The target is a bacterial BrnT family toxin.

Target sequence: MNFEWDEAKNRANIKKHGVSCNEAATIFADKNILSLPDEEHSEAEERWVSVGISKTLKVLFVAHLSLTPQNGGTIRIFSARKAEPDEERDYAASAVTPENRTA

Starting nanobody (VHH), numbered sequentially along the chain: QVQLQESGGGLVQAGGSLRLSCAASGISISSKHMAWYRQTPGKQRERIAIIYRGGSTNYVDSVKGRFTISRDDAKNTMYLQMNSLIPEDTAVYYCNLYLLRESSLRVFWGRGTQVTVSS

The two are predicted to dock like this:
């Protein structure tokens, strides 16, 4: 898995959101990552969002392209931010220890 | 208010089949991505199948060829057909709906339904 980004956009993202693309890339090691296509689109461009936990244990919302097998599995990151509190809570639900359910 | 309600769980013998349903209320499932998760005691939830808004699907290897995710947007319901069940499939199964907006993602979870596979 390879990652790329425009360095000027990375600096703008750090200024605006306090998150580097380098940190954003670390969410792709999260086994519970949520990756979703943003829209139906042409085969030339696949826009995605991913929500996952970073190496520094922050839940991030990352916008990216998936440059899949014809490009060696490269992900191009173009923005990232901390998840909003409700997004974080929804994501964190996957970490709940199972219990007997009485409904 | 958005609610997801799983049904169709229960006790089934190994080799058997079961069909789970996830009925949504307070939101249309049309144009939304949806998924099934399962959770066994002492482990984190595992996403086992996803169905995208366009109808394409993806599965983890442990259920490929045995489980089929599907949707009926007119009934506002997602399904999981589980065939050739094995004791390792015993878990609480959760349905999941993603609401993706221009600048945010909301994730809705069902309350879960127990599936128990006996030998």
């Amino acid at each position: 898995m390879n990652f790329e980004w425009d360095e000027a956009k990375n600096r703008a993202n750090i200024k605006k959101h306090g998150v580097s693309c380098n940190e954003a890339a670390t969410i792709f090691a999260d086994k519970n990552i949520l990756s979703l296509p943003d829209e139906e689109h042409s085969e030339a461009e696949e826009r995605w969002v991913s929500v996952g936990i970073s190496k520094t244990l922050k839940v991030l919302f990352v916008a990216h392209l998936s440059l899949t097998p014809q490009n060696g599995g490269t992900i191009r990151i173009f923005s990232a931010r901390k998840a909003e509190p409700d997004e974080e809570r929804d994501y964190a639900a996957s970490a709940v220890t199972p219990e007997n359910r009485t409904a | 208010q958005v609610q997801l309600q799983e049904s169709g769980g229960g006790l089934v013998q190994a080799g058997g089949s079961l069909r789970l349903s996830c009925a949504a209320s307070g939101i249309s499932i049309s144009s939304k991505h949806m998924a099934w998760y399962r959770q066994t005691p002492g482990k984190q939830r595992e996403r086992i199948a996803i169905i995208y808004r366009g109808g394409s699907t993806n599965y983890v290897d442990s259920v490929k060829g045995r489980f089929t995710i599907s949707r009926d947007d007119a009934k506002n319901t997602m399904y999981l057909q589980m065939n050739s069940l094995i004791p390792e499939d015993t878990a609480v199964y959760y349905c999941n709906l993603y609401l993706l907006r221009e600048s945010s993602l909301r994730v809705f979870w069902g309350r879960g339904t127990q599936v128990t596979v006996s030998s």

All structures and outcomes here are computed, not measured, with each effect drawn from a comparison of predicted interfaces.

## Design 1: L100Y and L105I

Both swaps are in the binder's CDR3. Leu100 packs on target Asp38 and Val49, while Leu105 lies against target Leu36, Val51 and Phe61 and makes a backbone hydrogen bond to Glu87. With both swaps included, the binder is predicted to underperform the starting design. No reliable pose emerges, but a larger ring or an earlier-branching side chain may fit this largely hydrophobic surface poorly.

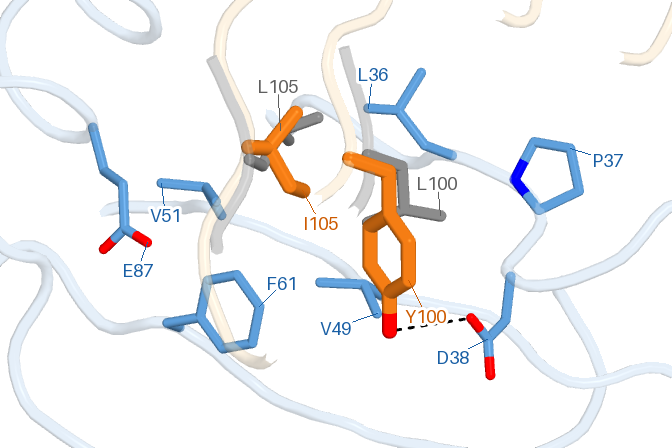
L100Y and L105I near target Leu36, Asp38, Val49 and Phe61, with old side chains gray, new ones orange and target residues blue. The close-ups each come from a single predicted structure, whose polar contacts are dashed; some don't hold up in repeat predictions, and the text doesn't count them.

## Design 2: Y52S and L105G

The starting design is still the base. Its Tyr52, in CDR2, rests on target Pro37, and Leu105 covers the target's Leu36, Val51 and Phe61. The predicted outcome is a less stable complex. The binder cannot be placed confidently; stripping away two packing side chains probably leaves too little nonpolar contact.

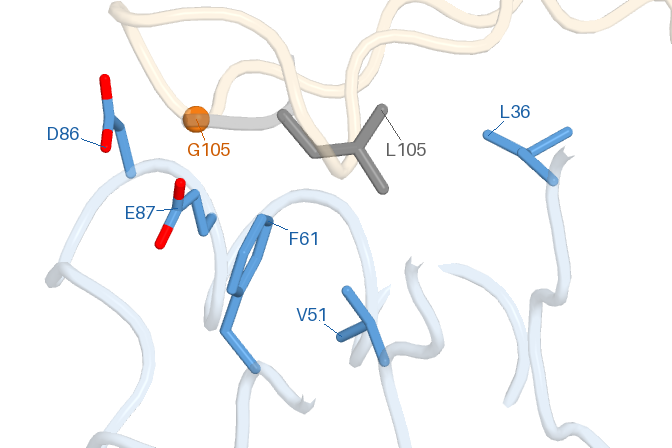
L105G, laid onto the earlier design's pose, near target Leu36, Val51 and Phe61.

## Design 3: Y98L and L100K

In CDR3, Tyr98 packs on target Leu34 and Leu36, and Leu100 on target Asp38 and Val49. This variant loses predicted affinity, and its pose is uncertain. Lysine might seem a match for Asp38, but burying a charge beside Val49 could be costly. The smaller residue at 98 may also contribute.

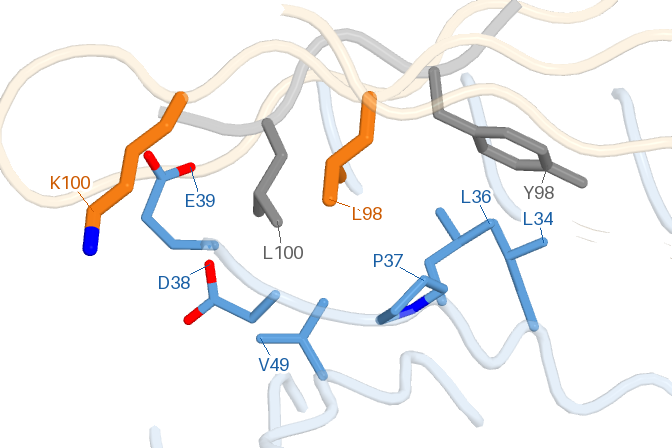
Y98L and L100K near target Leu34, Leu36, Asp38 and Val49.

## Design 4: L100F and R106K

Binder Leu100 touches target Asp38 and Val49, and Arg106, also in CDR3, forms a salt bridge with target Asp90. Taken together, the swaps appear to disfavor binding in the model, which finds no dependable pose. Both preserve the general chemistry, so shape or reach may be the issue. The starting design remains the best design so far.

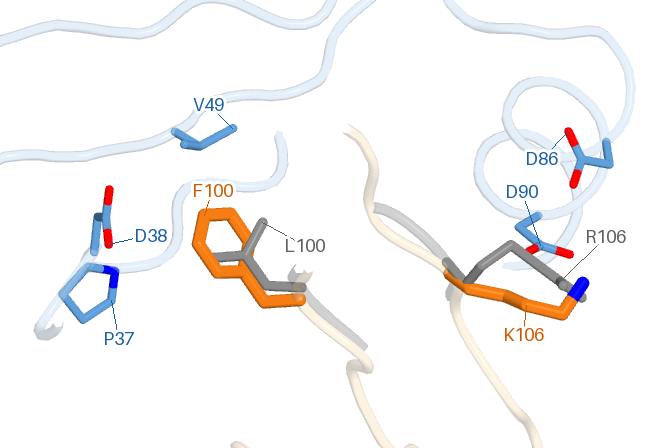
L100F and R106K near target Asp38, Val49 and Asp90.

## Design 5: R53S and S103G

Arg53 in CDR2 forms a salt bridge with target Glu39, and Ser103 in CDR3 hydrogen-bonds through its backbone to target Arg81. After these swaps, the binder is predicted to bind tighter, and this becomes the best design so far.

Ser53 hydrogen-bonds to Glu39, and Gly103 keeps the bond to Arg81. The contacts do not explain the gain, though glycine may let the loop turn with less strain.

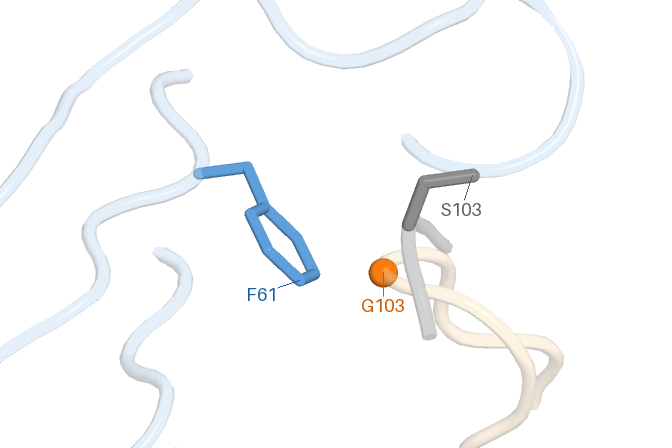
S103G near target Phe61.

## Design 6: G54R and V107R

Gly54 in CDR2 only grazes target Glu39. Val107 in CDR3 packs on target Asp90 and makes a backbone hydrogen bond to it. From what the model says, the pair likely enhances binding, and both swaps are carried forward.

Arg54 packs on Glu39 and forms a salt bridge with it, while Arg107 keeps the valine's contacts. In the framework, binder Arg47 gains a hydrogen bond to the backbone of target Ile33, and binder Trp109 loses contact with target Ala93. Added positive charge plausibly suits these acidic sites, although neither arginine is tested alone.

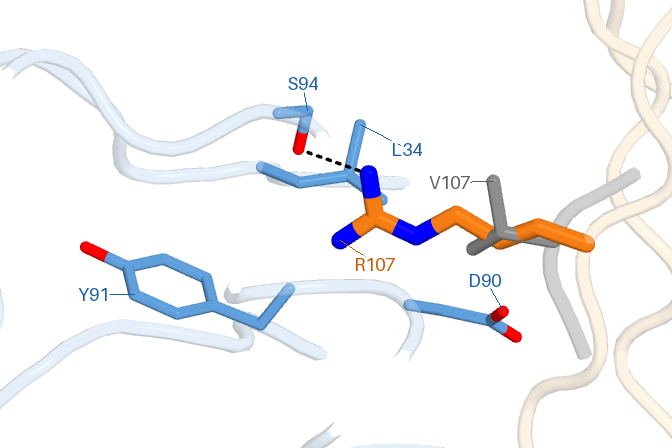
V107R near target Leu34, Asp90, Tyr91 and Ser94.

## Design 7: E102R and L105S

Glu102 in CDR3 brushes target Glu40. Leu105 now packs on target Leu36 and retains its backbone bond to Glu87. With these swaps, the binder is expected to fall far behind the best design so far. There is no trustworthy pose to inspect. Removing a negative charge near Glu40 looks reasonable, so the lost leucine packing is the more natural suspect.

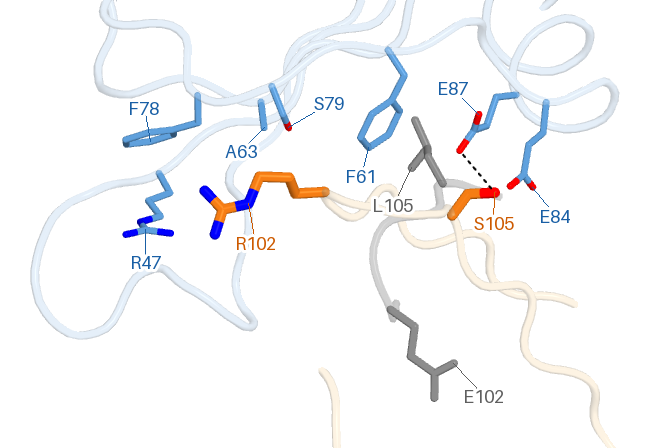
E102R and L105S near the target's Arg47, Phe61, Glu84 and Glu87.

## Design 8: Y52H and L105W

Binder Tyr52 sits on target Pro37, and Leu105 on target Leu36. The computed outcome is a strongly destabilized complex, with no settled pose. Tryptophan may be too bulky for the leucine's site, and histidine offers the proline a smaller, more polar ring.

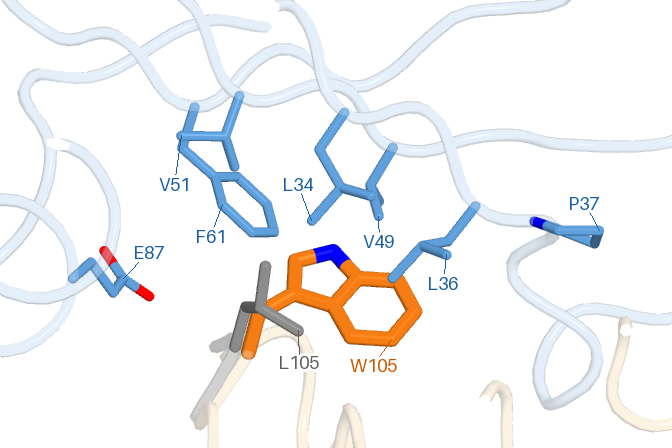
L105W, laid onto the earlier design's pose, near target Leu36, Val49, Val51 and Phe61.

## Design 9: Y52F and L100F

Binder Tyr52 packs on target Pro37, while Leu100 now reaches target Phe61 as well as Asp38 and Val49. The variant loses much of its predicted affinity and cannot be positioned reliably. Since Y52F removes only a hydroxyl, and design 4 also carried L100F, a poorly fitting ring at 100 seems the likelier cause.

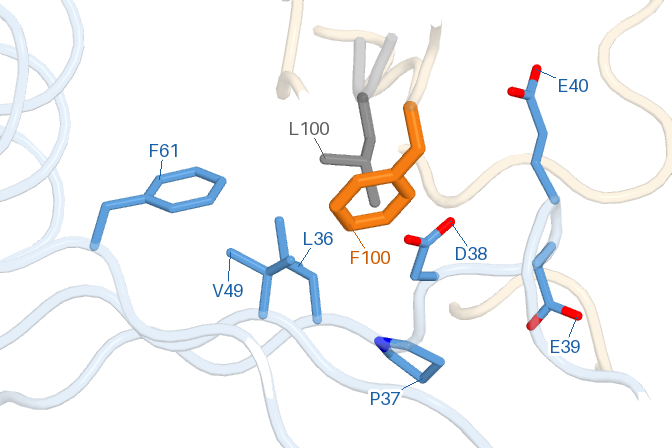
L100F near target Asp38, Val49 and Phe61.

## Design 10: G103S and R107V

These swaps restore two starting residues. Binder Gly103 has a backbone bond to target Arg81, and Arg107 has packing and a backbone bond with target Asp90. As a pair, they appear to disfavor binding in the prediction.

Ser103 and Val107 keep all these contacts, so the reason is not evident. Loop flexibility or longer-range attraction to the acidic surface could matter.

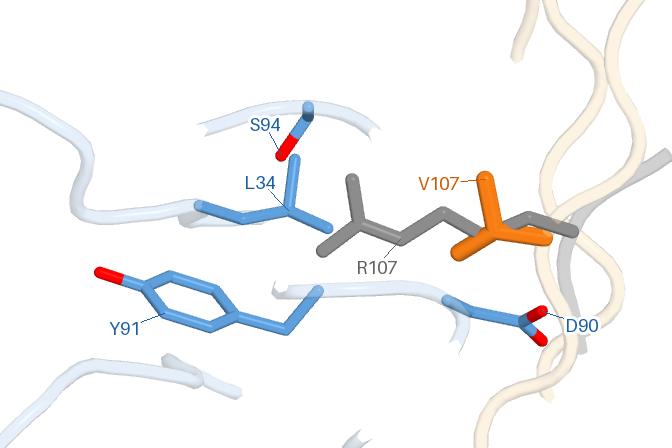
R107V near target Leu34, Asp90, Tyr91 and Ser94.

## Design 11: I50V and G103L

Ile50 in CDR2 lightly touches target Leu36, and Gly103 contributes its backbone bond to target Arg81. After the swaps, the binder is predicted to bind far more loosely.

Val50 has no consistent target contact. Leu103 keeps the Arg81 bond and packs on target Phe61, Ala63 and Arg81, and binder Leu105 also picks up Phe61. However, three hydrogen bonds disappear: binder Arg47 to target Ile33, Leu105 to target Glu87, and Arg107 to target Asp90. A bulky residue at 103 may gain local packing by pushing the rest of the loop out of position.

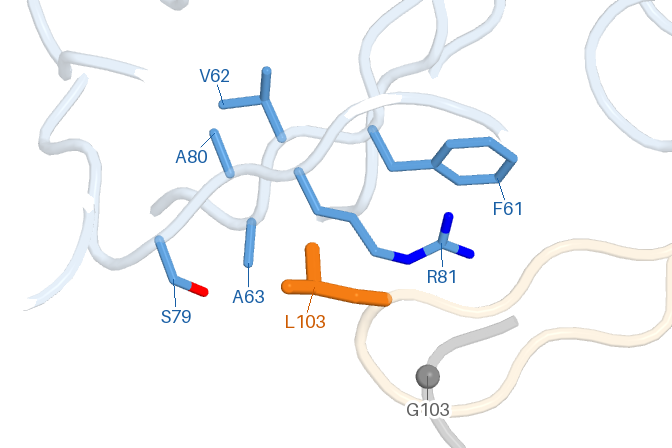
G103L near target Phe61, Ala63 and Arg81.

## Design 12: R54H and R107D

Binder Arg54 packs on and forms a salt bridge with target Glu39, and Arg107 packs on and hydrogen-bonds to target Asp90. According to the model, the swaps likely diminish binding greatly.

His54 makes only glancing contact with target Pro37 and Glu39. Asp107 still packs on Asp90, but loses the backbone bond and sets one negative charge beside another. The lost salt bridge and the new repulsion probably both count.

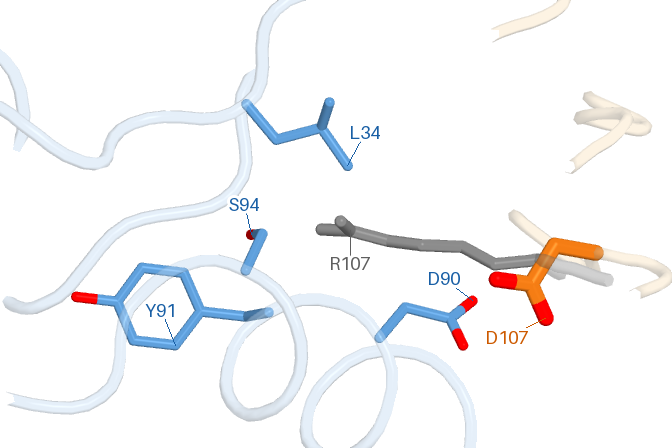
R107D near target Leu34, Asp90, Tyr91 and Ser94.

## Design 13: L105Q and R107K

Binder Leu105 packs on target Leu36 and Arg107 on target Asp90, with backbone bonds to target Glu87 and Asp90 respectively. With both swaps in place, the binder is expected to trail the best design so far by a wide margin. Its pose is unresolved. Lysine preserves the charge at 107, which casts more suspicion on a polar glutamine in the leucine's hydrophobic site.

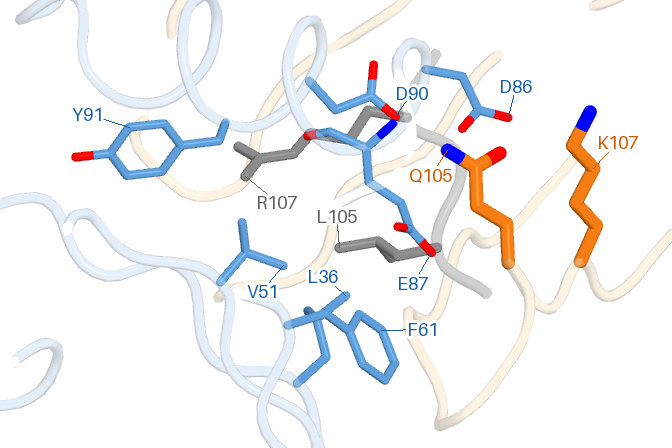
L105Q and R107K near target Leu36, Phe61, Glu87 and Asp90.

## Design 14: Y98M and S104L

The base is still design 6. Its Tyr98 packs on target Leu34 and Leu36, and Ser104 in CDR3 skims target Phe61, Arg81 and Glu87. The predicted outcome is a more stable complex, making this the best design so far.

Met98 packs on the same two leucines, and Leu104 only brushes target Arg81, Glu84 and Glu87. The contacts offer little explanation, but flexible methionine may settle against the leucines better than a rigid ring.

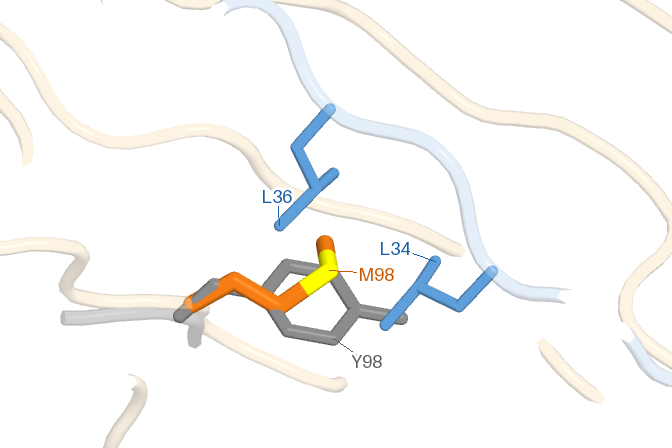
Y98M near target Leu34 and Leu36.

## Design 15: G103P and L104F

Binder Gly103 holds the backbone bond to target Arg81, and Leu104 lies loosely by target Arg81, Glu84 and Glu87. This variant suffers a large drop in predicted affinity.

Pro103 keeps the Arg81 bond and Phe104 packs on Glu84, but binder Glu102 loses a backbone hydrogen bond to target Glu40. Proline's restricted backbone may distort the loop, though the added ring could also be responsible.

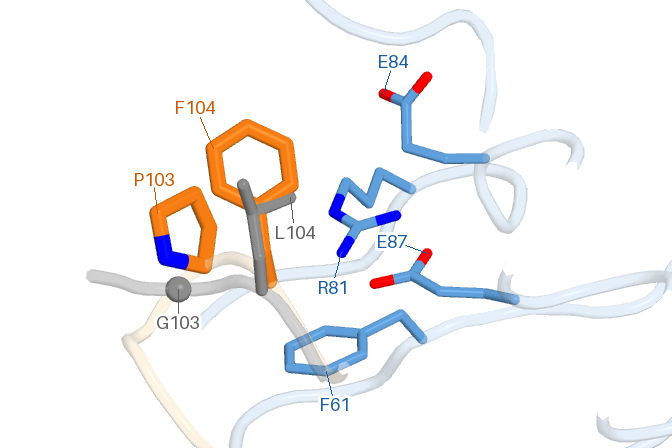
G103P and L104F near target Phe61, Arg81, Glu84 and Glu87.

## Design 16: R54G and M98Y

Both swaps return to starting residues. Binder Arg54 has packing and a salt bridge with target Glu39, and Met98 lies on target Leu34 and Leu36. Together, the swaps appear to work against binding in the model.

Gly54 scarcely reaches Glu39, Tyr98 packs on both leucines, and binder Arg45 in the framework loses its packing on target Ser94. The missing salt bridge is the clearest candidate cause, but its share cannot be separated.

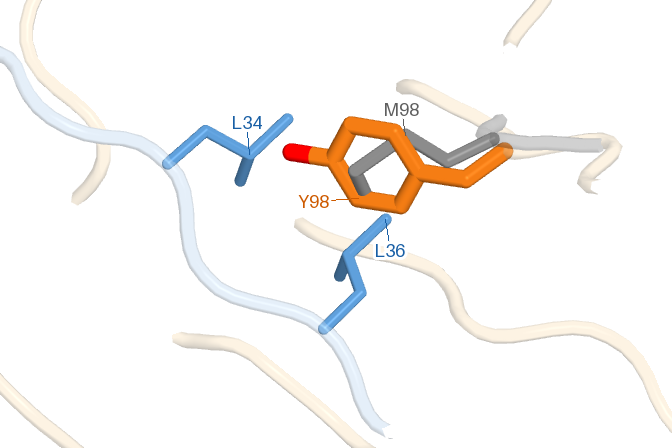
M98Y near target Leu34 and Leu36.

## Design 17: L100F and R107V

Binder Leu100 packs on target Asp38, Val49 and Phe61, and Arg107 now packs on target Leu34 and Asp90. After these swaps, predicted binding is much looser and no convincing pose remains. Valine at 107 allowed a defined pose in earlier designs, whereas phenylalanine at 100 never has, which points toward the ring.

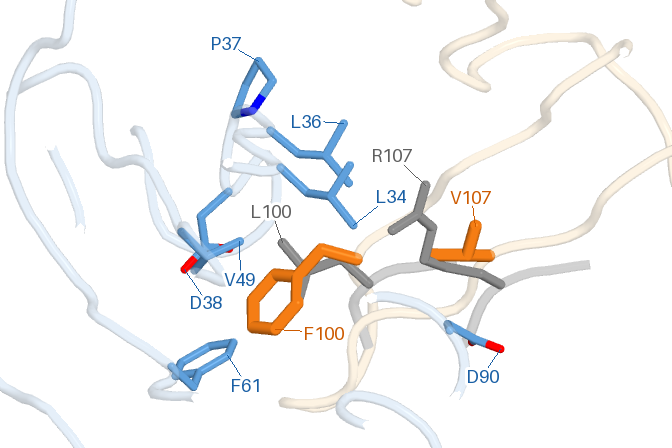
L100F and R107V near target Leu34, Asp38, Val49, Phe61 and Asp90.

## Design 18: R54D and R107V

Binder Arg54 pairs with target Glu39, and Arg107 rests on target Leu34 and Asp90. From what the model says, the swaps likely weaken binding sharply. The pose is uncertain, but Asp54 would be expected to repel Glu39, while Val107 removes another positive charge facing an acidic site.

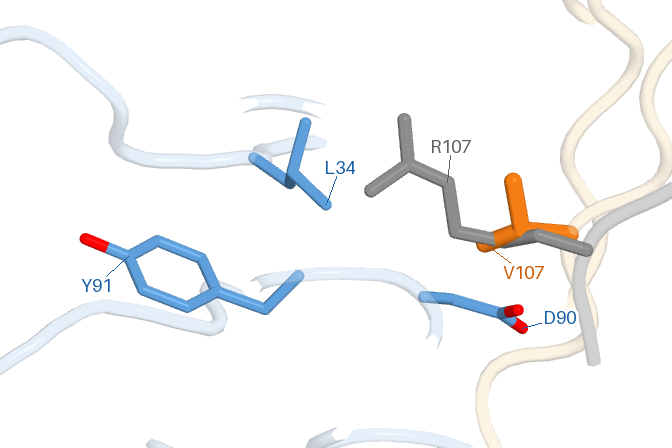
R107V near target Leu34, Asp90 and Tyr91.

## The best design overall

Design 14 is the best overall, carrying R53S, G54R, Y98M, S103G, S104L and V107R. It is predicted to bind far better than the starting design, with moderate confidence in the modelled interface.

Final sequence: QVQLQESGGGLVQAGGSLRLSCAASGISISSKHMAWYRQTPGKQRERIAIIYSRGSTNYVDSVKGRFTISRDDAKNTMYLQMNSLIPEDTAVYYCNLMLLREGLLRRFWGRGTQVTVSS

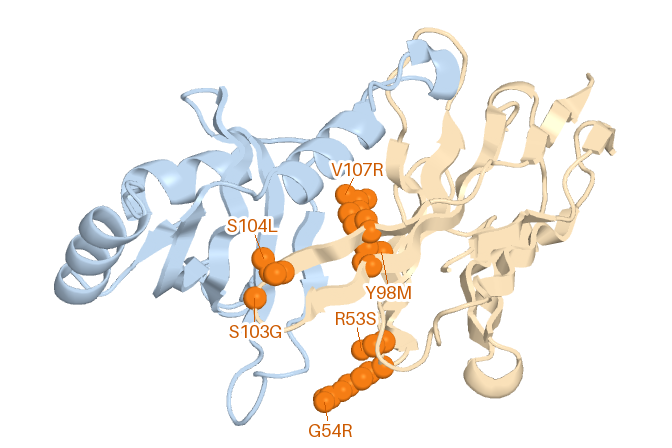
The whole final complex, with the target pale blue, the binder pale orange and side chains that differ from the start as orange spheres.

## What this target wants

The predictions favor flexible, nonpolar CDR3 side chains on the target strands bearing Leu34, Leu36, Val49 and Phe61: methionine at binder position 98 and leucines at 100 and 105. Every design that replaces either leucine loses a reliable pose. Binder His33 and Tyr52 cover target Pro37, while framework residues 39, 44, 45, 94 and 109 meet the target's C-terminal stretch.

Around this core, the predictions favor positive or hydrogen-bonding partners for the target's acidic residues: binder Ser53 and Arg54 at Glu39, Arg101 at Glu40, and Arg107 beside Asp90. They also favor glycine at 103, in a loop whose backbone bonds to target Glu40, Arg81 and Glu87.

Because swaps always come in pairs, single-position preferences remain inferences. With that caveat, the predictions argue against rings or lysine at binder position 100, changes in size, branching or polarity at 105, leucine or proline at 103, and negative charge at 54 or 107.